# Antibody variants against a Streptococcus DUF4274 protein

The target is a DUF4274 domain-containing protein from Streptococcus.

Target sequence: MEAIEIVKNLLETEDLDMFSKIISDVSSEEILYLFVCNFNYDGNIDKLYYIINHSLCSRNIALKIFYLLDGYSFLLGDLDNFSDQSVPLLLDRIYTGLVSNDFSKGNIEIQSEFTKVQIYKLKKLDFNIPTDILFGIEGNFIDSTL

Starting antibody Fv, with the heavy and light chains each numbered sequentially: VH: QVQLQESGPGLVKPSETLSLTCTVSGFKLKSISVHWVRQAPGKGLEWLGVIFSSGSPLYNTPFTSRLTISVDTSKNQFSLKLSSVTAADTAVYYCARLSEPGSDHWGQGTLVTVSS VL: EIVLTQSPDFQSVTPKEKVTITCRASQSIFDVLHWYQQKPDQSPKLLIKHARTLQSGIPSRFSGSGSGTDFTLTINSLEAEDAATYYCQQGYSYPLTFGQGTKLEIK

All structures and binding outcomes here are computational predictions, with no experimental measurement behind them.

## 1. Heavy F52L / light L96W

Heavy F52 rests against target F74, L79 and D92, while light L96 grazes target L89. How do heavy F52L and light L96W together affect engagement?

Predicted engagement is about the same, so the starting design stays. Heavy L52 loses F74, which heavy S54 picks up, light W96 meets L89 more fully, and heavy K30 leaves target F127. Gains and losses may cancel, but the swaps cannot be judged separately.

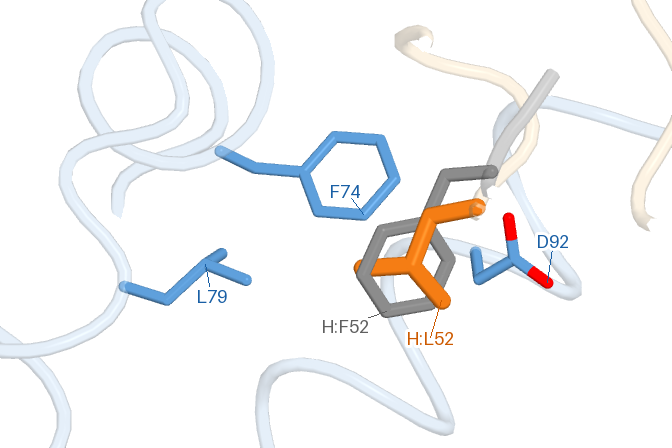
Heavy F52L beside target F74, L79 and D92, with the old side chain gray, the new one orange and target residues blue. The close-ups each come from a single predicted structure, whose polar contacts are dashed; the text goes by what most predictions agree on, which may be fewer bonds.

## 2. Light R52K

Light R52, in CDR-L2, makes no lasting target contact. What happens to binding when the antibody carries light R52K?

Predicted binding improves, and the swap is kept. Lysine preserves the positive charge and also lacks a steady partner on the target, so the contacts do not explain the gain.

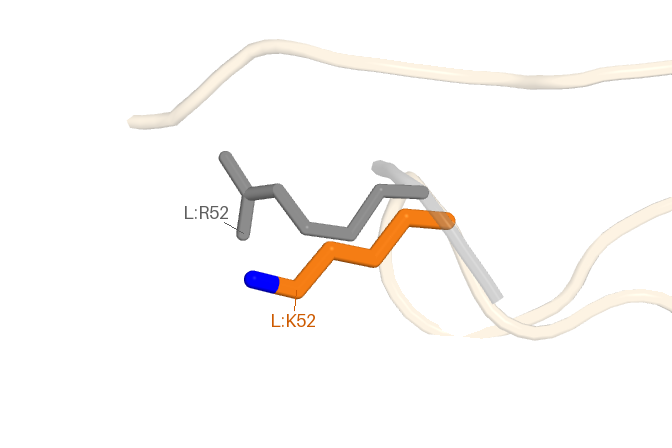
Light R52K, with no target residue near enough to draw.

## 3. Heavy S54V

In the best design so far, heavy S54 of CDR-H2 touches target L75 and F127. Would heavy S54V help or hurt the interaction?

It is predicted to hurt, so serine stays. Valine keeps both neighbors and adds target Y95, but heavy K30 loses a hydrogen bond to the backbone of target D126. In this setting, the branched side chain may shift the nearby loops.

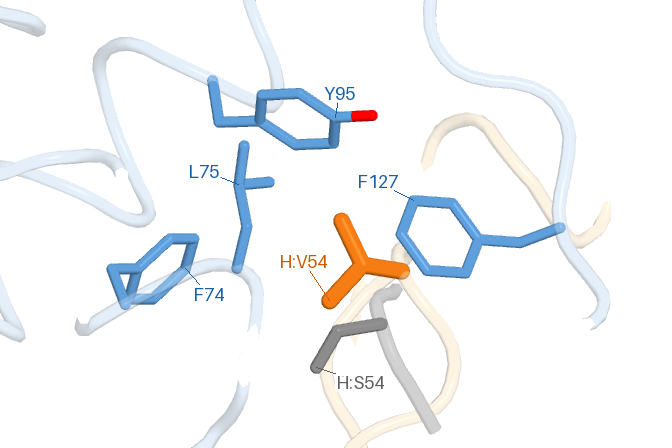
Heavy S54V with target F74, L75, Y95 and F127.

## 4. Heavy I32Y

Heavy I32, in CDR-H1, has no consistent contact with the target. What is the predicted effect of heavy I32Y on binding?

Positive, and the swap is carried forward. Tyrosine reaches target T96, heavy S56 meets target G77 and hydrogen-bonds to its backbone, and heavy P101 gains target G97. The heavy K30 bond to target D126 goes, as do contacts from heavy S53 to target Y95 and heavy L58 to target L79. The longer aromatic side chain plausibly spans a gap that isoleucine cannot.

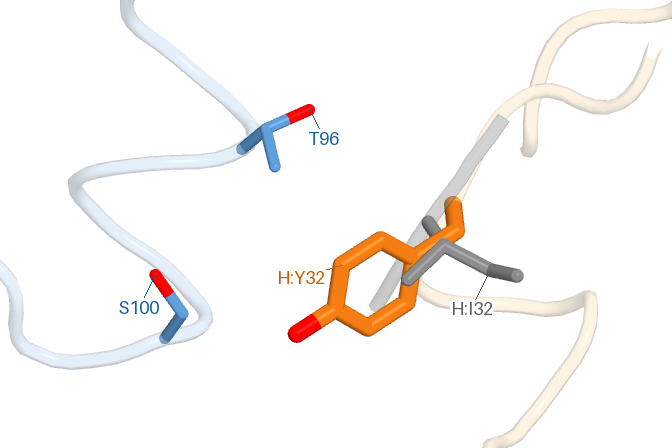
Heavy I32Y near target T96 and S100.

## 5. Light L96F

Light L96, in CDR-L3, only brushes target L89. What would you expect light L96F to do to binding strength, if anything?

Predicted binding becomes much weaker, and leucine stays. Phenylalanine presses against L89, but light Y94 loses its backbone hydrogen bond with target Q85. The rigid ring may displace the loop. Size alone is an unlikely cause, since the larger tryptophan is tolerated alongside heavy F52L in variant 1.

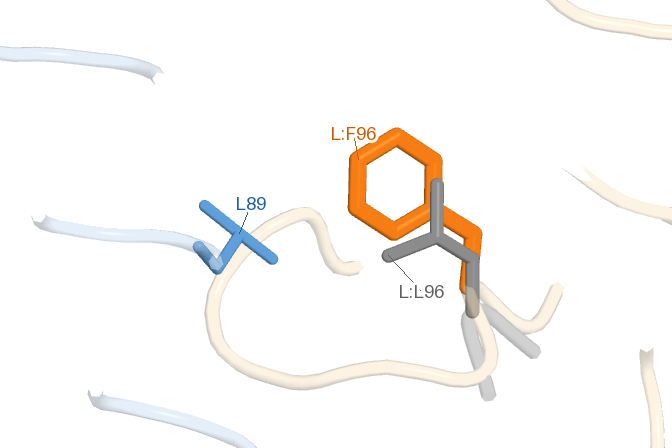
Light L96F beside target L89.

## 6. Heavy K30T

Heavy K30, in CDR-H1, lies against target F127. Can you predict the consequence of heavy K30T for engagement?

Computed engagement hardly changes, so lysine stays. Threonine still touches F127, and heavy L58 regains target L79. Contact with the F127 ring apparently needs neither a long side chain nor a charge.

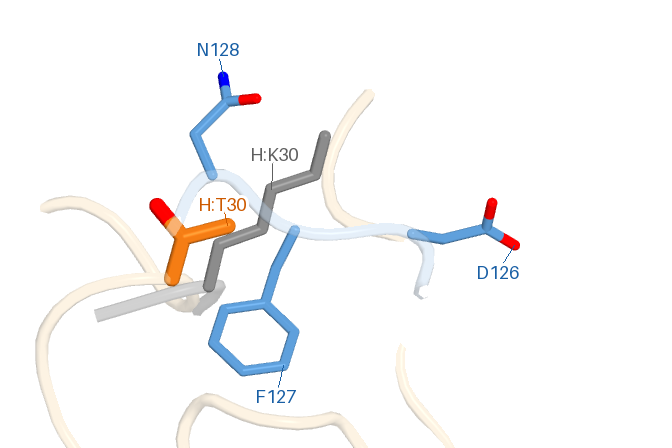
Heavy K30T with target D126, F127 and N128.

## 7. Heavy P101H

Heavy P101, in CDR-H3, nestles against target T96, G97 and D102. How does binding respond to heavy P101H?

Modelled binding deteriorates, and proline stays. Histidine gives up these neighbors and touches target R93 instead. Proline's compact ring probably suits this surface near the end of a helix, and it may also hold the loop in shape.

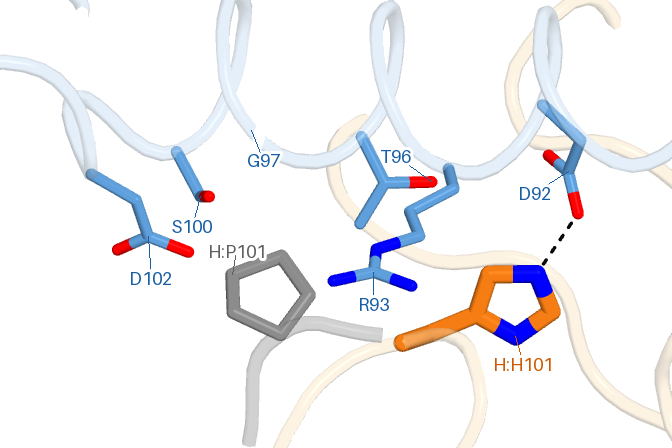
Heavy P101H among target D92, R93, T96, G97, S100 and D102.

## 8. Light Y92T

Light Y92, in CDR-L3, contacts target D46, Y49 and S86 and hydrogen-bonds to D46. Does light Y92T help or hurt?

Neither, really, in the prediction, so tyrosine stays. Light T92 shows only a backbone hydrogen bond to Y49, while heavy S56 gains target L79 and light F30 gains target L16. Those additions may offset the missing ring.

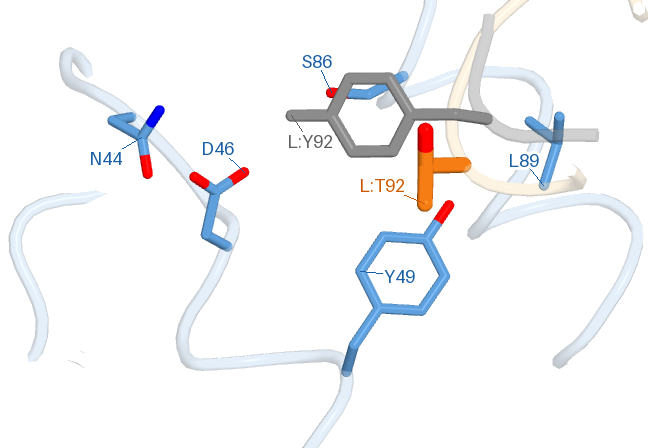
Light Y92T with target N44, D46, Y49, S86 and L89.

## 9. Heavy S53A/S54V

In CDR-H2, heavy S53 skims target Y95 and F127, and heavy S54 leans on F127. What is the expected effect of heavy S53A/S54V on binding?

Neutral, and both serines stay. Alanine meets Y95, valine touches target L75 and F127, and heavy L58 regains target L79, but heavy S56 loses its hold on target G77. Valine's cost in variant 3 does not show here. Either the alanine or the heavy Y32 now present could account for that.

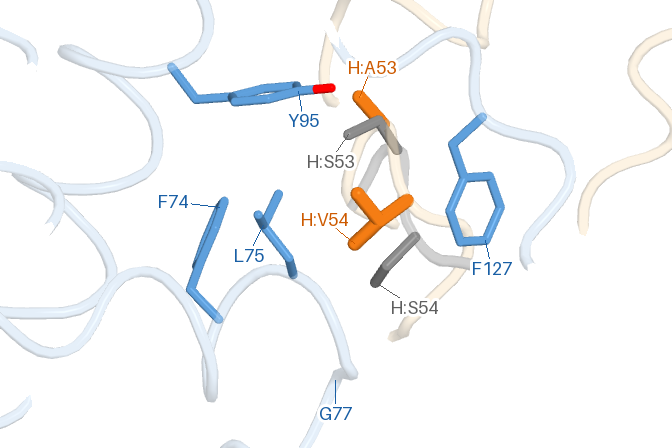
Heavy S53A/S54V near target F74, L75, G77, Y95 and F127.

## 10. Light V32M

Light V32, in CDR-L1, sits against target Y49. What, if anything, should light V32M do to binding strength?

Next to nothing is predicted, and the swap is dropped. Methionine keeps the Y49 contact, while light Y92 stops leaning on that residue and heavy S56 lets go of target G77. The extra length seems to find no new partner.

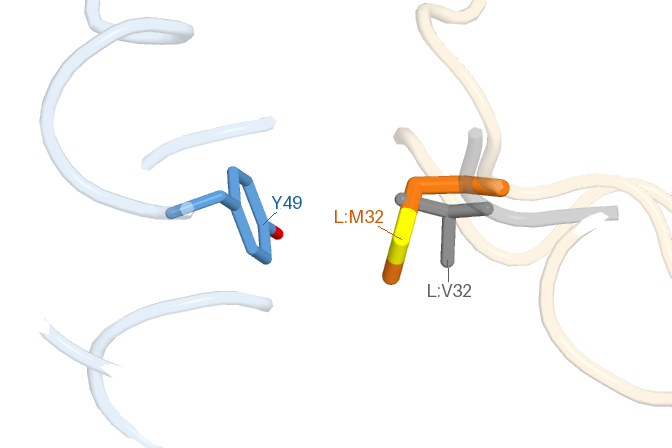
Light V32M beside target Y49.

## 11. Heavy S31T

Heavy S31, in CDR-H1, makes glancing contact with target T96 and V99. What consequence would heavy S31T have for engagement?

Predicted engagement is essentially unchanged, so serine stays. Threonine, with its added methyl group, settles against target V99 and S100, and heavy L58 regains target L79. Heavy S56 loses its contact and hydrogen bond with target G77, which may balance those gains.

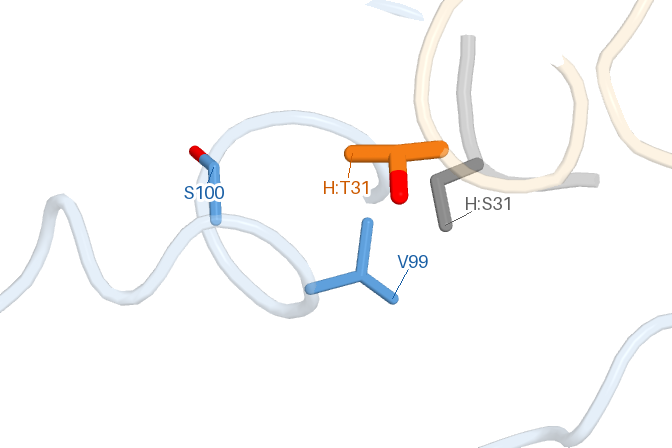
Heavy S31T with target V99 and S100.

## 12. Light S28K

Light S28, in CDR-L1, just reaches target D46. What happens to binding with light S28K?

Computed binding stays level, and serine remains. Although lysine could pair with an aspartate, it forms no stable target contact here, perhaps because it points into solvent.

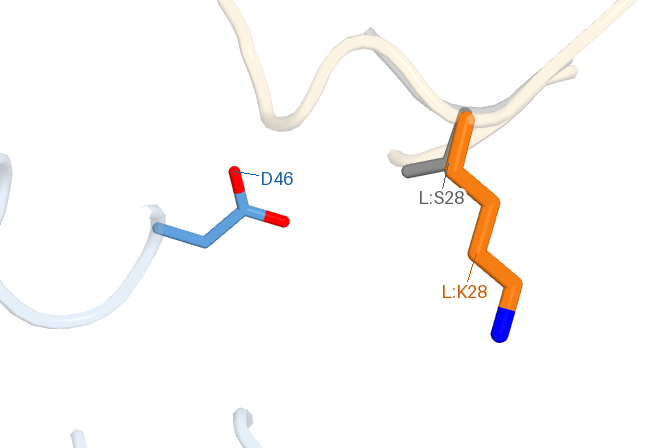
Light S28K near target D46.

## 13. Light F30I/V32T

In CDR-L1, light F30 lies against target Y49 and Y50, and light V32 against Y49. Would light F30I/V32T help or hurt the interaction?

The pair is predicted to help, and both swaps are kept. Isoleucine holds both tyrosines and adds target D46, while threonine keeps Y49. Light D31 gains a hydrogen bond to target N53, and heavy S56 and L58 both gain target L79. A slimmer loop may sit closer to this helix, though neither swap can be credited alone.

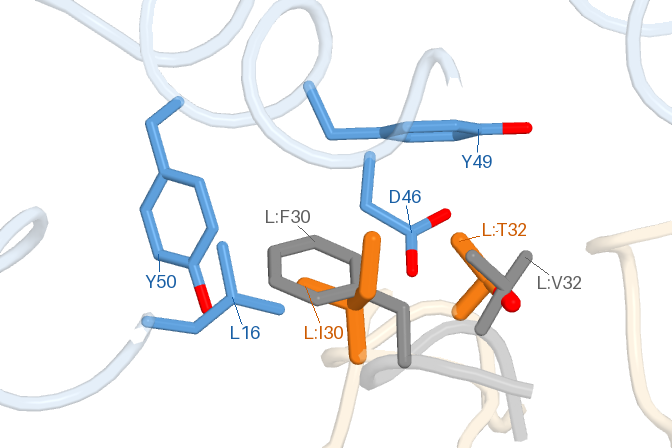
Light F30I/V32T with target L16, D46, Y49 and Y50.

## 14. Heavy L58M

Heavy L58, in CDR-H2, touches target L79. What is the predicted effect of heavy L58M on binding?

Neutral, so leucine stays. Methionine makes the same contact, suggesting that either hydrophobic side chain can cover L79.

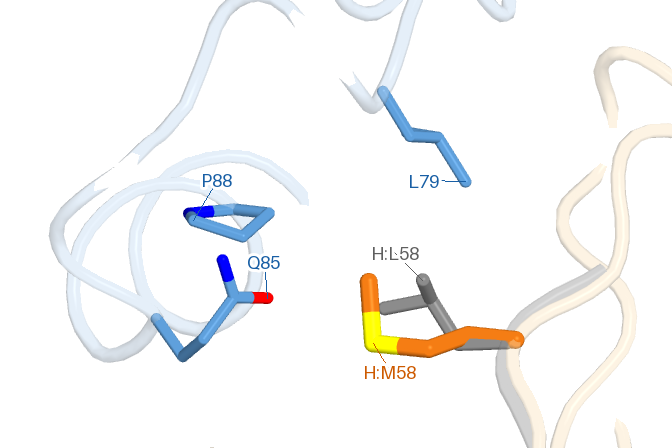
Heavy L58M near target L79, Q85 and P88.

## 15. Heavy S53M

Heavy S53 only grazes target Y95 and F127. What would you expect heavy S53M to do to binding strength?

Modelled strength is about the same, and serine stays. Methionine reaches the aromatic patch of target F74, Y95 and F127, but light S93 loses its hydrogen bond to the backbone of target S86. Better burial in one place may come at the expense of fit in another.

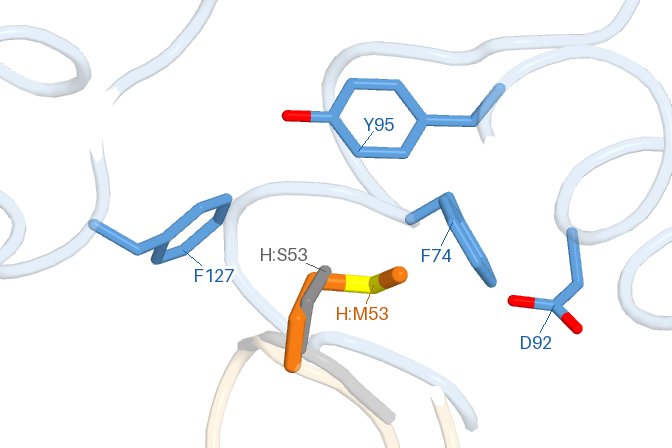
Heavy S53M among target F74, D92, Y95 and F127.

## 16. Heavy K30R

In the best design so far, heavy K30 lies against target D126 and forms a salt bridge with it. What does heavy K30R mean for engagement?

No real change is predicted, so lysine stays. Arginine touches target D126 and F127 without the salt bridge. As with threonine in variant 6, the position appears tolerant.

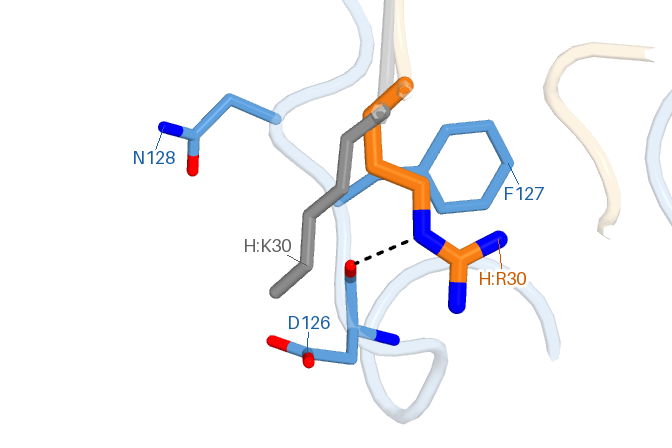
Heavy K30R with target D126, F127 and N128.

## What the target wants from a binder

The best design overall carries heavy I32Y and light F30I/V32T/R52K. It is predicted to bind far better than the start, with a confidently modelled interface.

Its sequence: VH: QVQLQESGPGLVKPSETLSLTCTVSGFKLKSYSVHWVRQAPGKGLEWLGVIFSSGSPLYNTPFTSRLTISVDTSKNQFSLKLSSVTAADTAVYYCARLSEPGSDHWGQGTLVTVSS VL: EIVLTQSPDFQSVTPKEKVTITCRASQSIIDTLHWYQQKPDQSPKLLIKHAKTLQSGIPSRFSGSGSGTDFTLTINSLEAEDAATYYCQQGYSYPLTFGQGTKLEIK

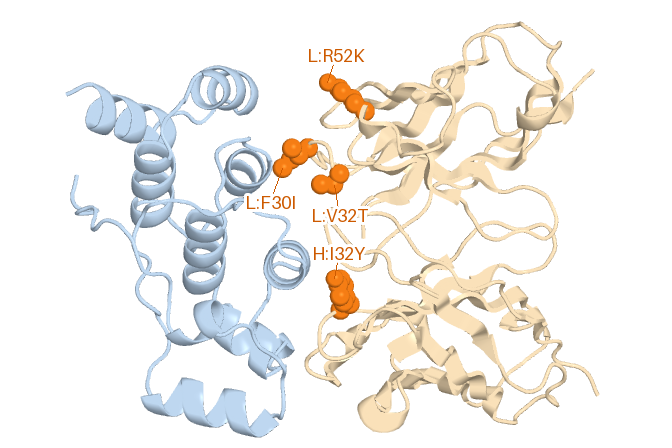
The whole final complex, with the target pale blue, the binder pale orange and side chains that differ from the start as orange spheres.

Along the target helix bearing D92 to G97, the predictions favor a tyrosine at heavy 32 to reach T96 and a compact proline at heavy 101. Heavy S33 hydrogen-bonds to target D92, and heavy E100 forms a salt bridge with target R93. Nearby, hydrophobic side chains at heavy 52 and 58 cover target L79.

On the light chain, they favor isoleucine at 30 together with threonine at 32 against the target helix around Y49, with light D31 bonding to target N53. Light Y92, S93 and Y94 add hydrogen bonds to target D46, S86 and Q85, respectively. Lysine is preferred to arginine at light 52 for no visible reason.

The predictions argue most strongly against phenylalanine at light 96, and also against histidine at heavy 101 and valine introduced alone at heavy 54. Heavy 30, 31, 53 and 58 and light 28 and 92 accept the swaps tried without benefit. Added bulk appears worthwhile where it spans a real gap and the surrounding loops can still fit.